# Nanobody swaps against a Methylobacterium frigidaeris protein

The target is an effector-associated domain-containing protein from Methylobacterium frigidaeris.

Target sequence: MGPSEPGTPHGRPSPDPVVILADLFPGGPSVTGIWERAGGDPSRLDASGDGNAQWRAALGKFRRGGGGANITAESLFAVVRDEYPKYSDLPALERALASLSPR

Starting nanobody, numbered sequentially along the chain: QVQLQESGGGLVQAGGSLRLSCAASGTISDILQMGWYRQAPGKERELVAGILFIGYTSYADSVKSRFTISRDNAKNTVYLQMNSLKPEDTAVYYCAALDRRSADELYWGQGTQVTVSS

Computed backbone of the complex, before any changes:
Amino acid sequence: MGPSEPGTPHGRPSPDPVVILADLFPGGPSVTGIWERAGGDPSRLDASGDGNAQWRAALGKFRRGGGGANITAESLFAVVRDEYPKYSDLPALERALASLSPR
Amino acid sequence: QVQLQESGGGLVQAGGSLRLSCAASGTISDILQMGWYRQAPGKERELVAGILFIGYTSYADSVKSRFTISRDNAKNTVYLQMNSLKPEDTAVYYCAALDRRSADELYWGQGTQVTVSS
Repeated sequence: MGPSEPGTPHGRPSPDPVVILADLFPGGPSVTGIWERAGGDPSRLDASGDGNAQWRAALGKFRRGGGGANITAESLFAVVRDEYPKYSDLPALERALASLSPR
Repeated sequence: QVQLQESGGGLVQAGGSLRLSCAASGTISDILQMGWYRQAPGKERELVAGILFIGYTSYADSVKSRFTISRDNAKNTVYLQMNSLKPEDTAVYYCAALDRRSADELYWGQGTQVTVSS
């Protein structure tokens, strides 16, 4: 464990977007309809496992450019924001999704 | 429906400490986040600290390093440890929760008064 930063008792890393998305949408990206609403292709999603596993697989495909022609970090974030406008960590989710973009 | 009950407020001298508690009850399996807001007289209610069900925390700049939010999942209770209190921390502190099923609104507790004297 490295030394703590002075004056900041609770530094935190950017949240893992899989963990957030699975909490918001525990049925996974396909069953909840969120992938399709974001412009993705639900037929490319792996429906195996629980919602966390499905989100991890979906974001893995997204990072590699394989989630469908029209899904972007921006479109996925917009759908999440529309569904959960009061979620306090929306800015952190936005940054985390942007860091996964294929470019 | 979520019910929130705050406790732990009171009168304290500047430099002192208080620990607030908020117990959640009712239909709590869908709670996504809990947090503390405060409202001083004549001011708008402001976020002080939040904690996601998944454990991530956030703080207002004015309370960073002095306040710590934590959660006991077994008791469905969040805590706000307030250290190095200042008179400007005087406010009614409200517990708030975001529920997946009513995601566009927060549930609120009744509030607990914190008064910090110089």

All structures here are computer models, and the binding effects are predicted from them rather than measured.

## 1. A103P

The binder's Ala103, in CDR3, rests against target Tyr84. What happens when it becomes proline?

Result: The predicted effect is positive, and this variant becomes the parent. Pro103 keeps the Tyr84 contact. Its ring restricts the backbone and probably steadies the loop against the tyrosine.

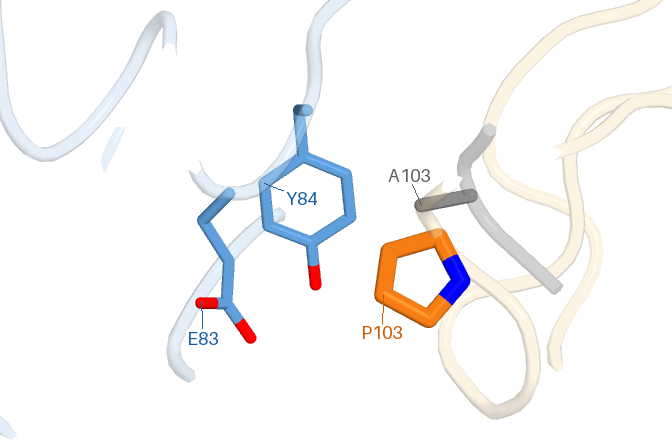
A103P beside target Glu83 and Tyr84, with the old side chain gray, the new one orange and target residues blue. Throughout, dashed lines are the polar contacts of just the one model drawn; only those that persist from model to model count as bonds in the text.

## 2. Y56F

In CDR2, the binder's Tyr56 touches target Pro15 and hydrogen-bonds to the backbone of Asp16. Does removing its hydroxyl matter?

Result: The swap is predicted to be tolerated, with no gain, so the parent stays. Phe56 keeps Pro15 but loses the hydrogen bond, while binder Asp104 picks up target Pro85. In this pose, the hydroxyl seems dispensable.

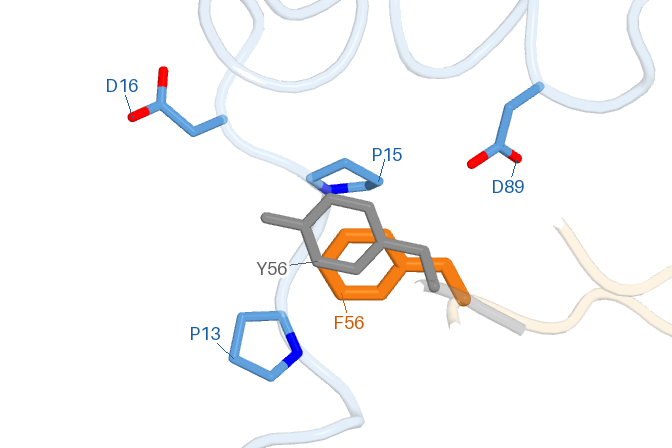
Y56F with target Pro13, Pro15, Asp16 and Asp89.

## 3. I54V/S58N

Binder Ile54 lies against Val19, Ile20 and Asp23 on a target helix, while binder Ser58 only grazes target Arg12, Ser88 and Asp89. How do valine and asparagine fare at these CDR2 positions?

Result: The variant scores above the parent, and both swaps carry forward. Val54 gives up Ile20. Asn58 hydrogen-bonds to target Ser88 and contacts Asp89, and the binder's framework Leu47 also meets Ser88. The longer polar side chain may suit this polar loop, but neither swap can be credited alone.

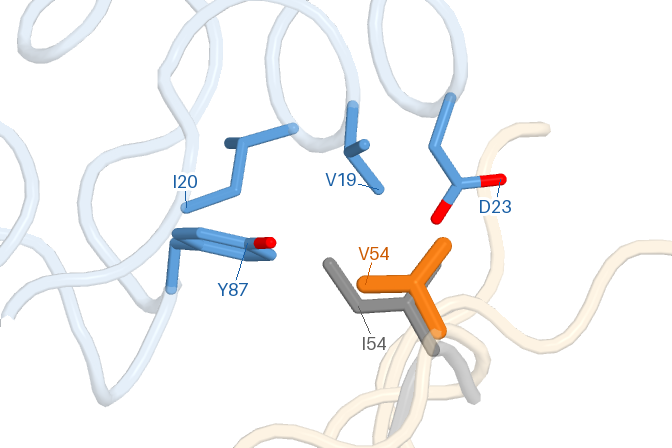
I54V with target Val19, Ile20, Asp23 and Tyr87.

## 4. Y59H/R100N

Binder Tyr59, in CDR2, has no lasting target contact. Binder Arg100, in CDR3, forms a salt bridge and a hydrogen bond with target Asp23 and touches Pro26. What follows from substituting histidine and asparagine?

Result: The pair is predicted to be severely damaging and is dropped. The model finds no reliable binding arrangement. Asparagine lacks arginine's reach and charge, a plausible cause, though His59 could contribute.

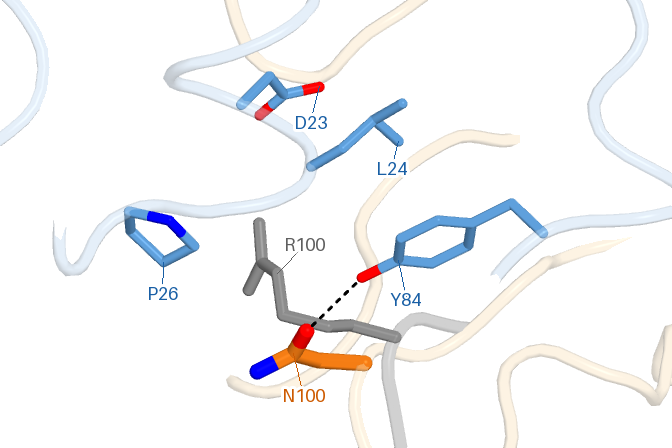
R100N with target Asp23, Leu24, Pro26 and Tyr84.

## 5. T57G

The backbone of binder Thr57, in CDR2, hydrogen-bonds to target Arg12. What is the effect of glycine here?

Result: It scores below the parent, which is kept. The Arg12 bond disappears. Binder Leu32 loses target Asp23 and Leu24, and binder Gln33 loses its bond to target Lys86, although binder Arg100 gains one to Leu24's backbone. Glycine's flexibility may let CDR2 drift and shift the interface.

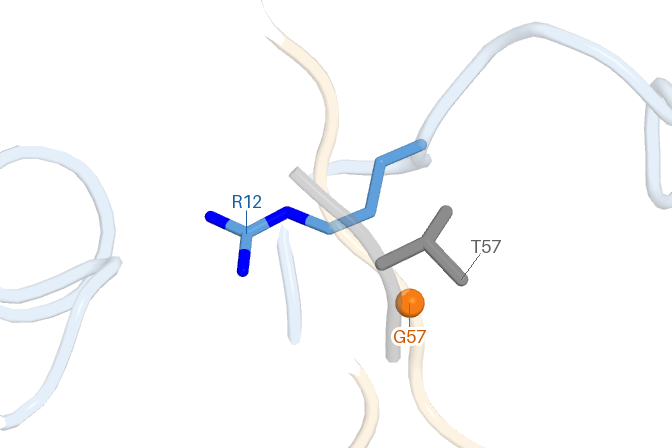
T57G with target Arg12.

## 6. R100D

Binder Arg100 pairs with target Asp23 and touches Pro26. How does the design respond to aspartate in its place?

Result: The predicted effect is strongly negative, no dependable complex emerges, and arginine stays. A short acidic side chain cannot make the salt bridge and probably repels Asp23. This single swap shows that the position matters in its own right.

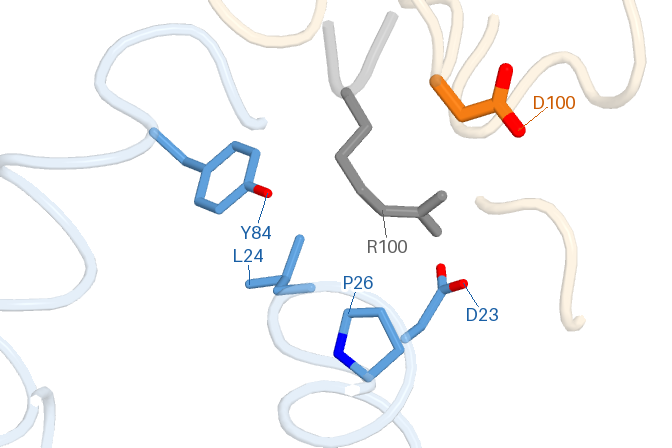
R100D laid onto the parent's pose, with target Asp23, Leu24, Pro26 and Tyr84.

## 7. P103I

Binder Pro103 sits against target Tyr84. How does isoleucine compare?

Result: The variant scores far below the parent and is discarded. Ile103 keeps Tyr84 and also reaches target Glu83, so lost contacts do not explain the drop. Giving up proline's backbone restraint, or placing hydrophobic bulk beside an acid, may be responsible.

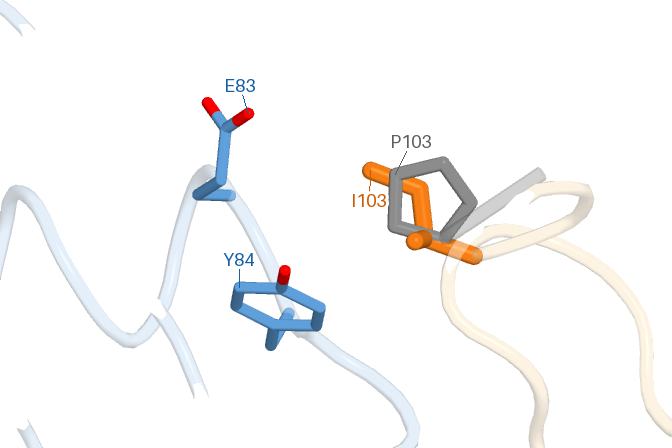
P103I with target Glu83 and Tyr84.

## 8. V54G

Binder Val54 contacts Val19 and Asp23 on the target helix. What happens with no side chain there?

Result: Glycine is predicted to be advantageous and joins the parent. Its backbone hydrogen-bonds to target Asp23, binder Leu52 now reaches Asp23, and binder Tyr56 touches and hydrogen-bonds to target Asp89. In exchange, binder Leu32 loses target Asp23 and Leu24, and binder Gln33 loses its bond to target Lys86. Removing the side chain probably lets CDR2 settle closer to the helix.

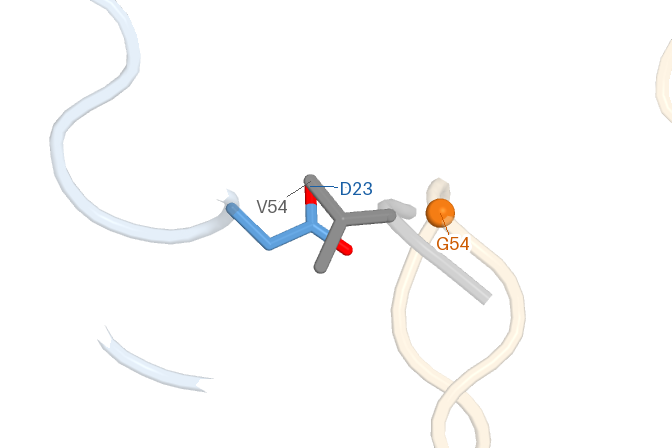
V54G with target Asp23, the old binder laid onto the new pose.

## 9. T57A

In the current parent, binder Thr57 no longer has a steady target contact. Does alanine make a difference?

Result: The predicted effect is positive, and Ala57 is carried forward. It has no steady contact either, but binder Leu32 regains target Leu24. The benefit looks indirect: alanine may suit the loop's shape without being as flexible as glycine, though glycine was tried in a different parent.

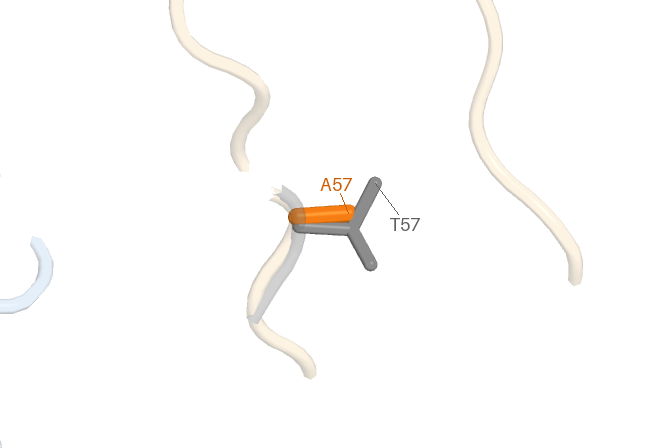
T57A, with no target residue close enough to be drawn.

## 10. L52F/F53L

In CDR2, binder Leu52 nestles against target Ile20, Asp23 and Tyr87, while binder Phe53 only brushes Asp23. What if they trade side chains?

Result: The exchange scores far below the parent and is not kept. Phe52 contacts target Tyr87 and Asp89 but leaves Ile20 and Asp23. Leu53 meets Asp23, and binder Asn58 gains a bond to Asp89. However, binder Gly54 loses its Asp23 bond, Tyr56 loses target Ile20, and Leu32 loses target Leu24. The larger ring at 52 may pry CDR2 off the helix, but the swaps cannot be separated.

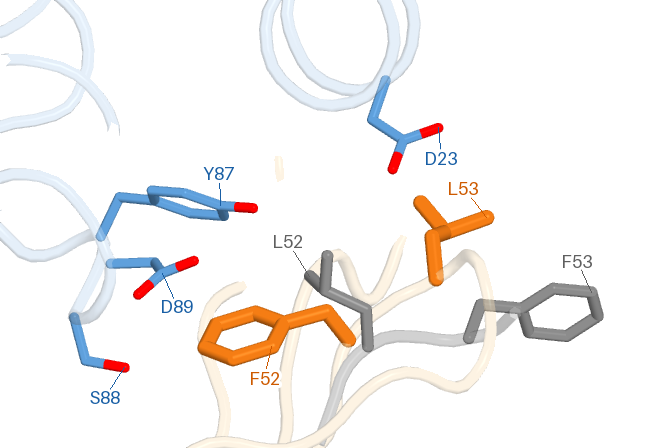
L52F/F53L with target Asp23, Tyr87, Ser88 and Asp89, the old binder laid onto the new pose.

## 11. N58D

Binder Asn58 hydrogen-bonds to target Ser88 and lies against Asp89. How does the similarly shaped aspartate do?

Result: It is predicted to be highly damaging, so Asn58 remains. The model cannot place the binder with confidence. Aspartate removes a hydrogen-bond donor and puts a negative charge next to Asp89, which likely repels it.

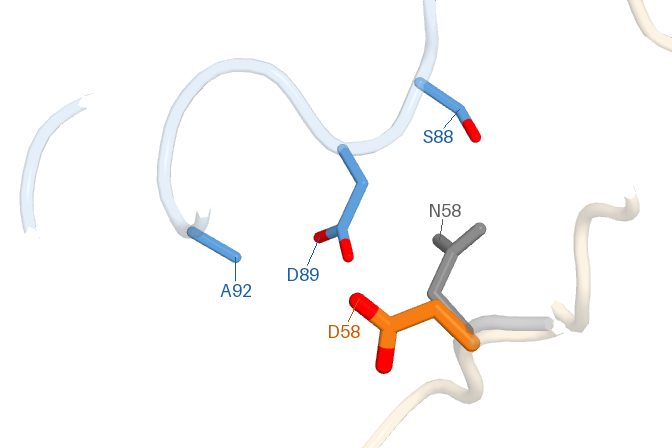
N58D laid onto the parent's pose, with target Ser88, Asp89 and Ala92.

## 12. G54W

Binder Gly54 bonds through its backbone to target Asp23. What does tryptophan do here?

Result: The predicted effect is strongly negative, and glycine stays. Trp54 touches target Val19, but the Asp23 bond is gone. Together with the valine comparison, this suggests that close backbone approach matters more here than hydrophobic surface.

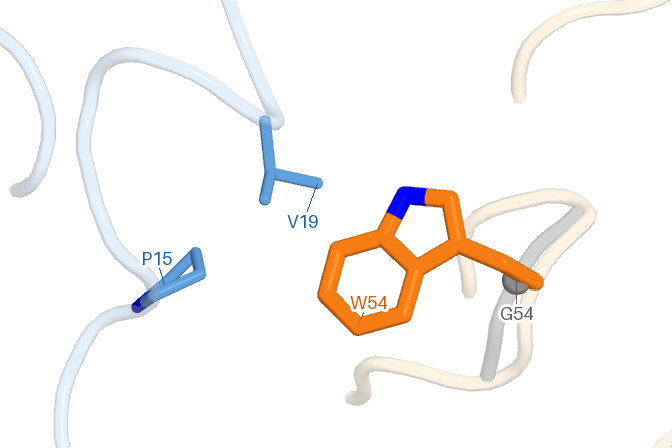
G54W with target Pro15 and Val19, the old binder laid onto the new pose.

## 13. D104S

Binder Asp104, in CDR3, only skims target Pro85 and Lys86. What changes with serine?

Result: The variant scores about level with the parent, which is retained. Ser104 makes the same faint contacts. Despite the nearby lysine, the negative charge seems to add little.

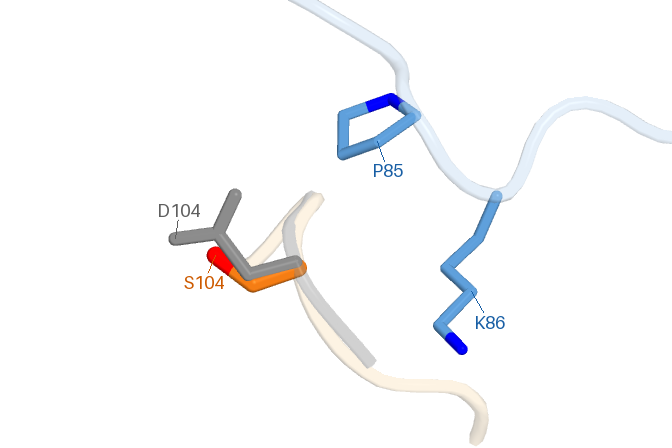
D104S with target Pro85 and Lys86.

## 14. L32W

Binder Leu32, in CDR1, fits against target Leu24 and Tyr84. How does tryptophan fare in this spot?

Result: It scores far below the parent and is dropped. Trp32 keeps both partners, but CDR3 suffers: binder Leu98 loses target Tyr87, Arg100 loses its bond to target Asp23's backbone, and Leu106 loses target Lys86. The bulky ring probably displaces the neighboring loop.

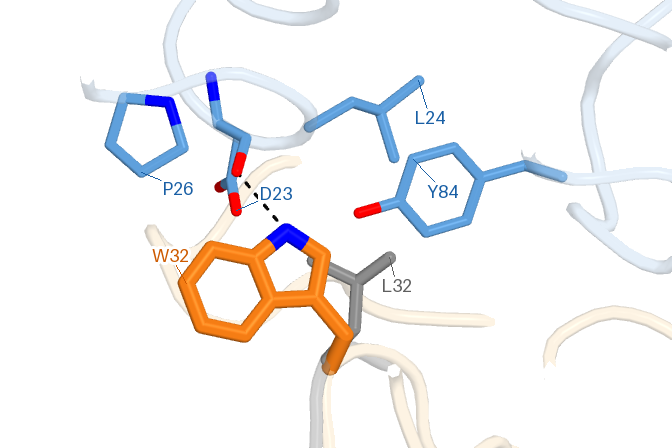
L32W with target Asp23, Leu24, Pro26 and Tyr84.

## 15. P103L

Binder Pro103 still rests on target Tyr84. What is the outcome with leucine?

Result: The swap is predicted to be damaging, so proline stays. Like isoleucine, Leu103 touches target Glu83 and Tyr84. Since proline also outscored alanine, its compact, rigid ring is the likeliest advantage.

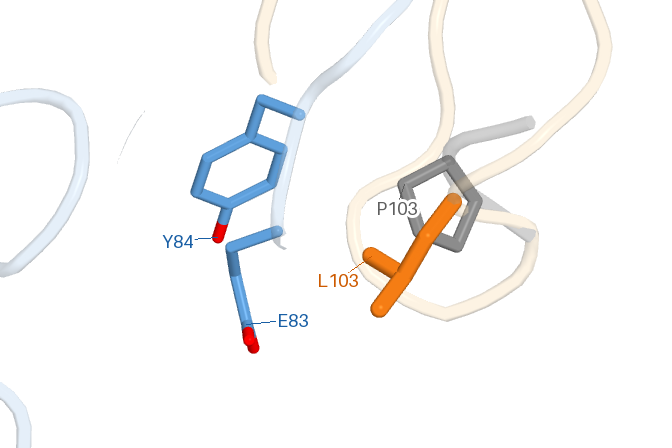
P103L with target Glu83 and Tyr84.

## 16. F53Y/Y56K

Binder Phe53 grazes target Asp23. Binder Tyr56 lies across target Pro15, Val19, Ile20 and Asp89, hydrogen-bonding to the last. What do tyrosine at 53 and lysine at 56 bring?

Result: The predicted effect is sharply negative, with no trustworthy placement of the binder, and the parent stands. Lysine could in principle pair with Asp89, but it probably cannot replace a ring on this largely hydrophobic patch. Tyr53 may share the blame.

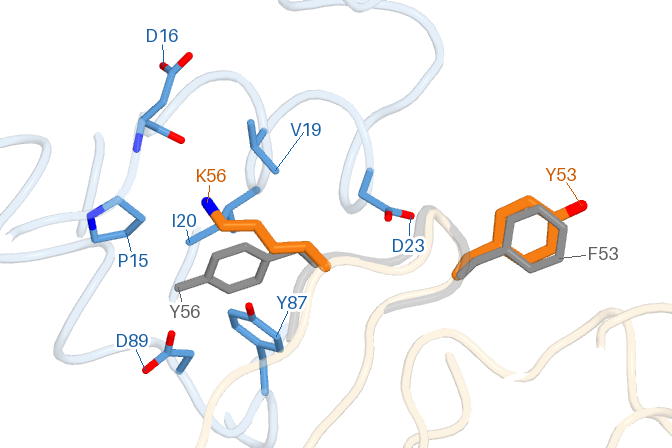
F53Y/Y56K laid onto the parent's pose, with target Pro15, Asp16, Val19, Ile20, Asp23, Tyr87 and Asp89.

## What this target wants

The best design is the variant from trial 9, carrying I54G/T57A/S58N/A103P. It scores far above the start, and its interface is predicted with confidence.

Final sequence: QVQLQESGGGLVQAGGSLRLSCAASGTISDILQMGWYRQAPGKERELVAGILFGGYANYADSVKSRFTISRDNAKNTVYLQMNSLKPEDTAVYYCAALDRRSPDELYWGQGTQVTVSS

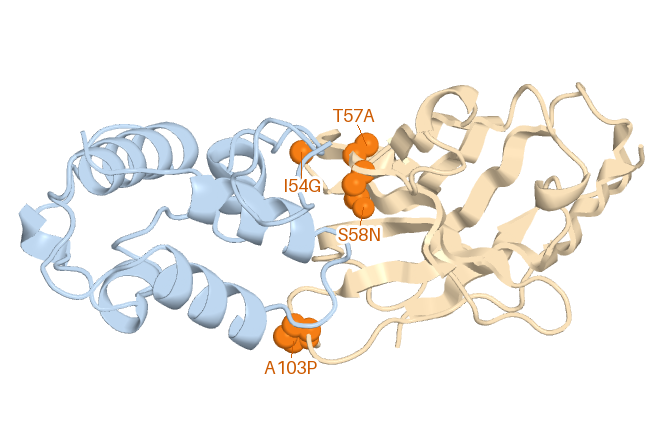
The final complex, with the target pale blue, the binder pale orange and side chains that differ from the start as orange spheres.

The modelled interface spans the target's Val19–Leu24 helix and Tyr84–Asp89 loop. In the binder's CDR2, the predictions favor glycine at 54 for backbone bonding to target Asp23, alanine at 57, and a neutral amide at 58 for target Ser88. An aromatic ring at 56 appears suited to target Pro15, Val19 and Ile20, with Leu52 alongside.

In CDR1, they favor leucine at 32 against target Leu24 and Tyr84. In CDR3, they favor proline at 103 on Tyr84 and arginine at 100, which in the final model hydrogen-bonds to Tyr84 and the backbone of target Asp23 and Leu24. Binder Gln33, Leu47, Leu98 and Leu106 contact target Lys86–Ser88 but were never varied, while position 104 tolerates serine.

The predictions disfavor acids at binder positions 58 and 100, bulk at 32 and 54, branched hydrophobic side chains at 103, and glycine at 57.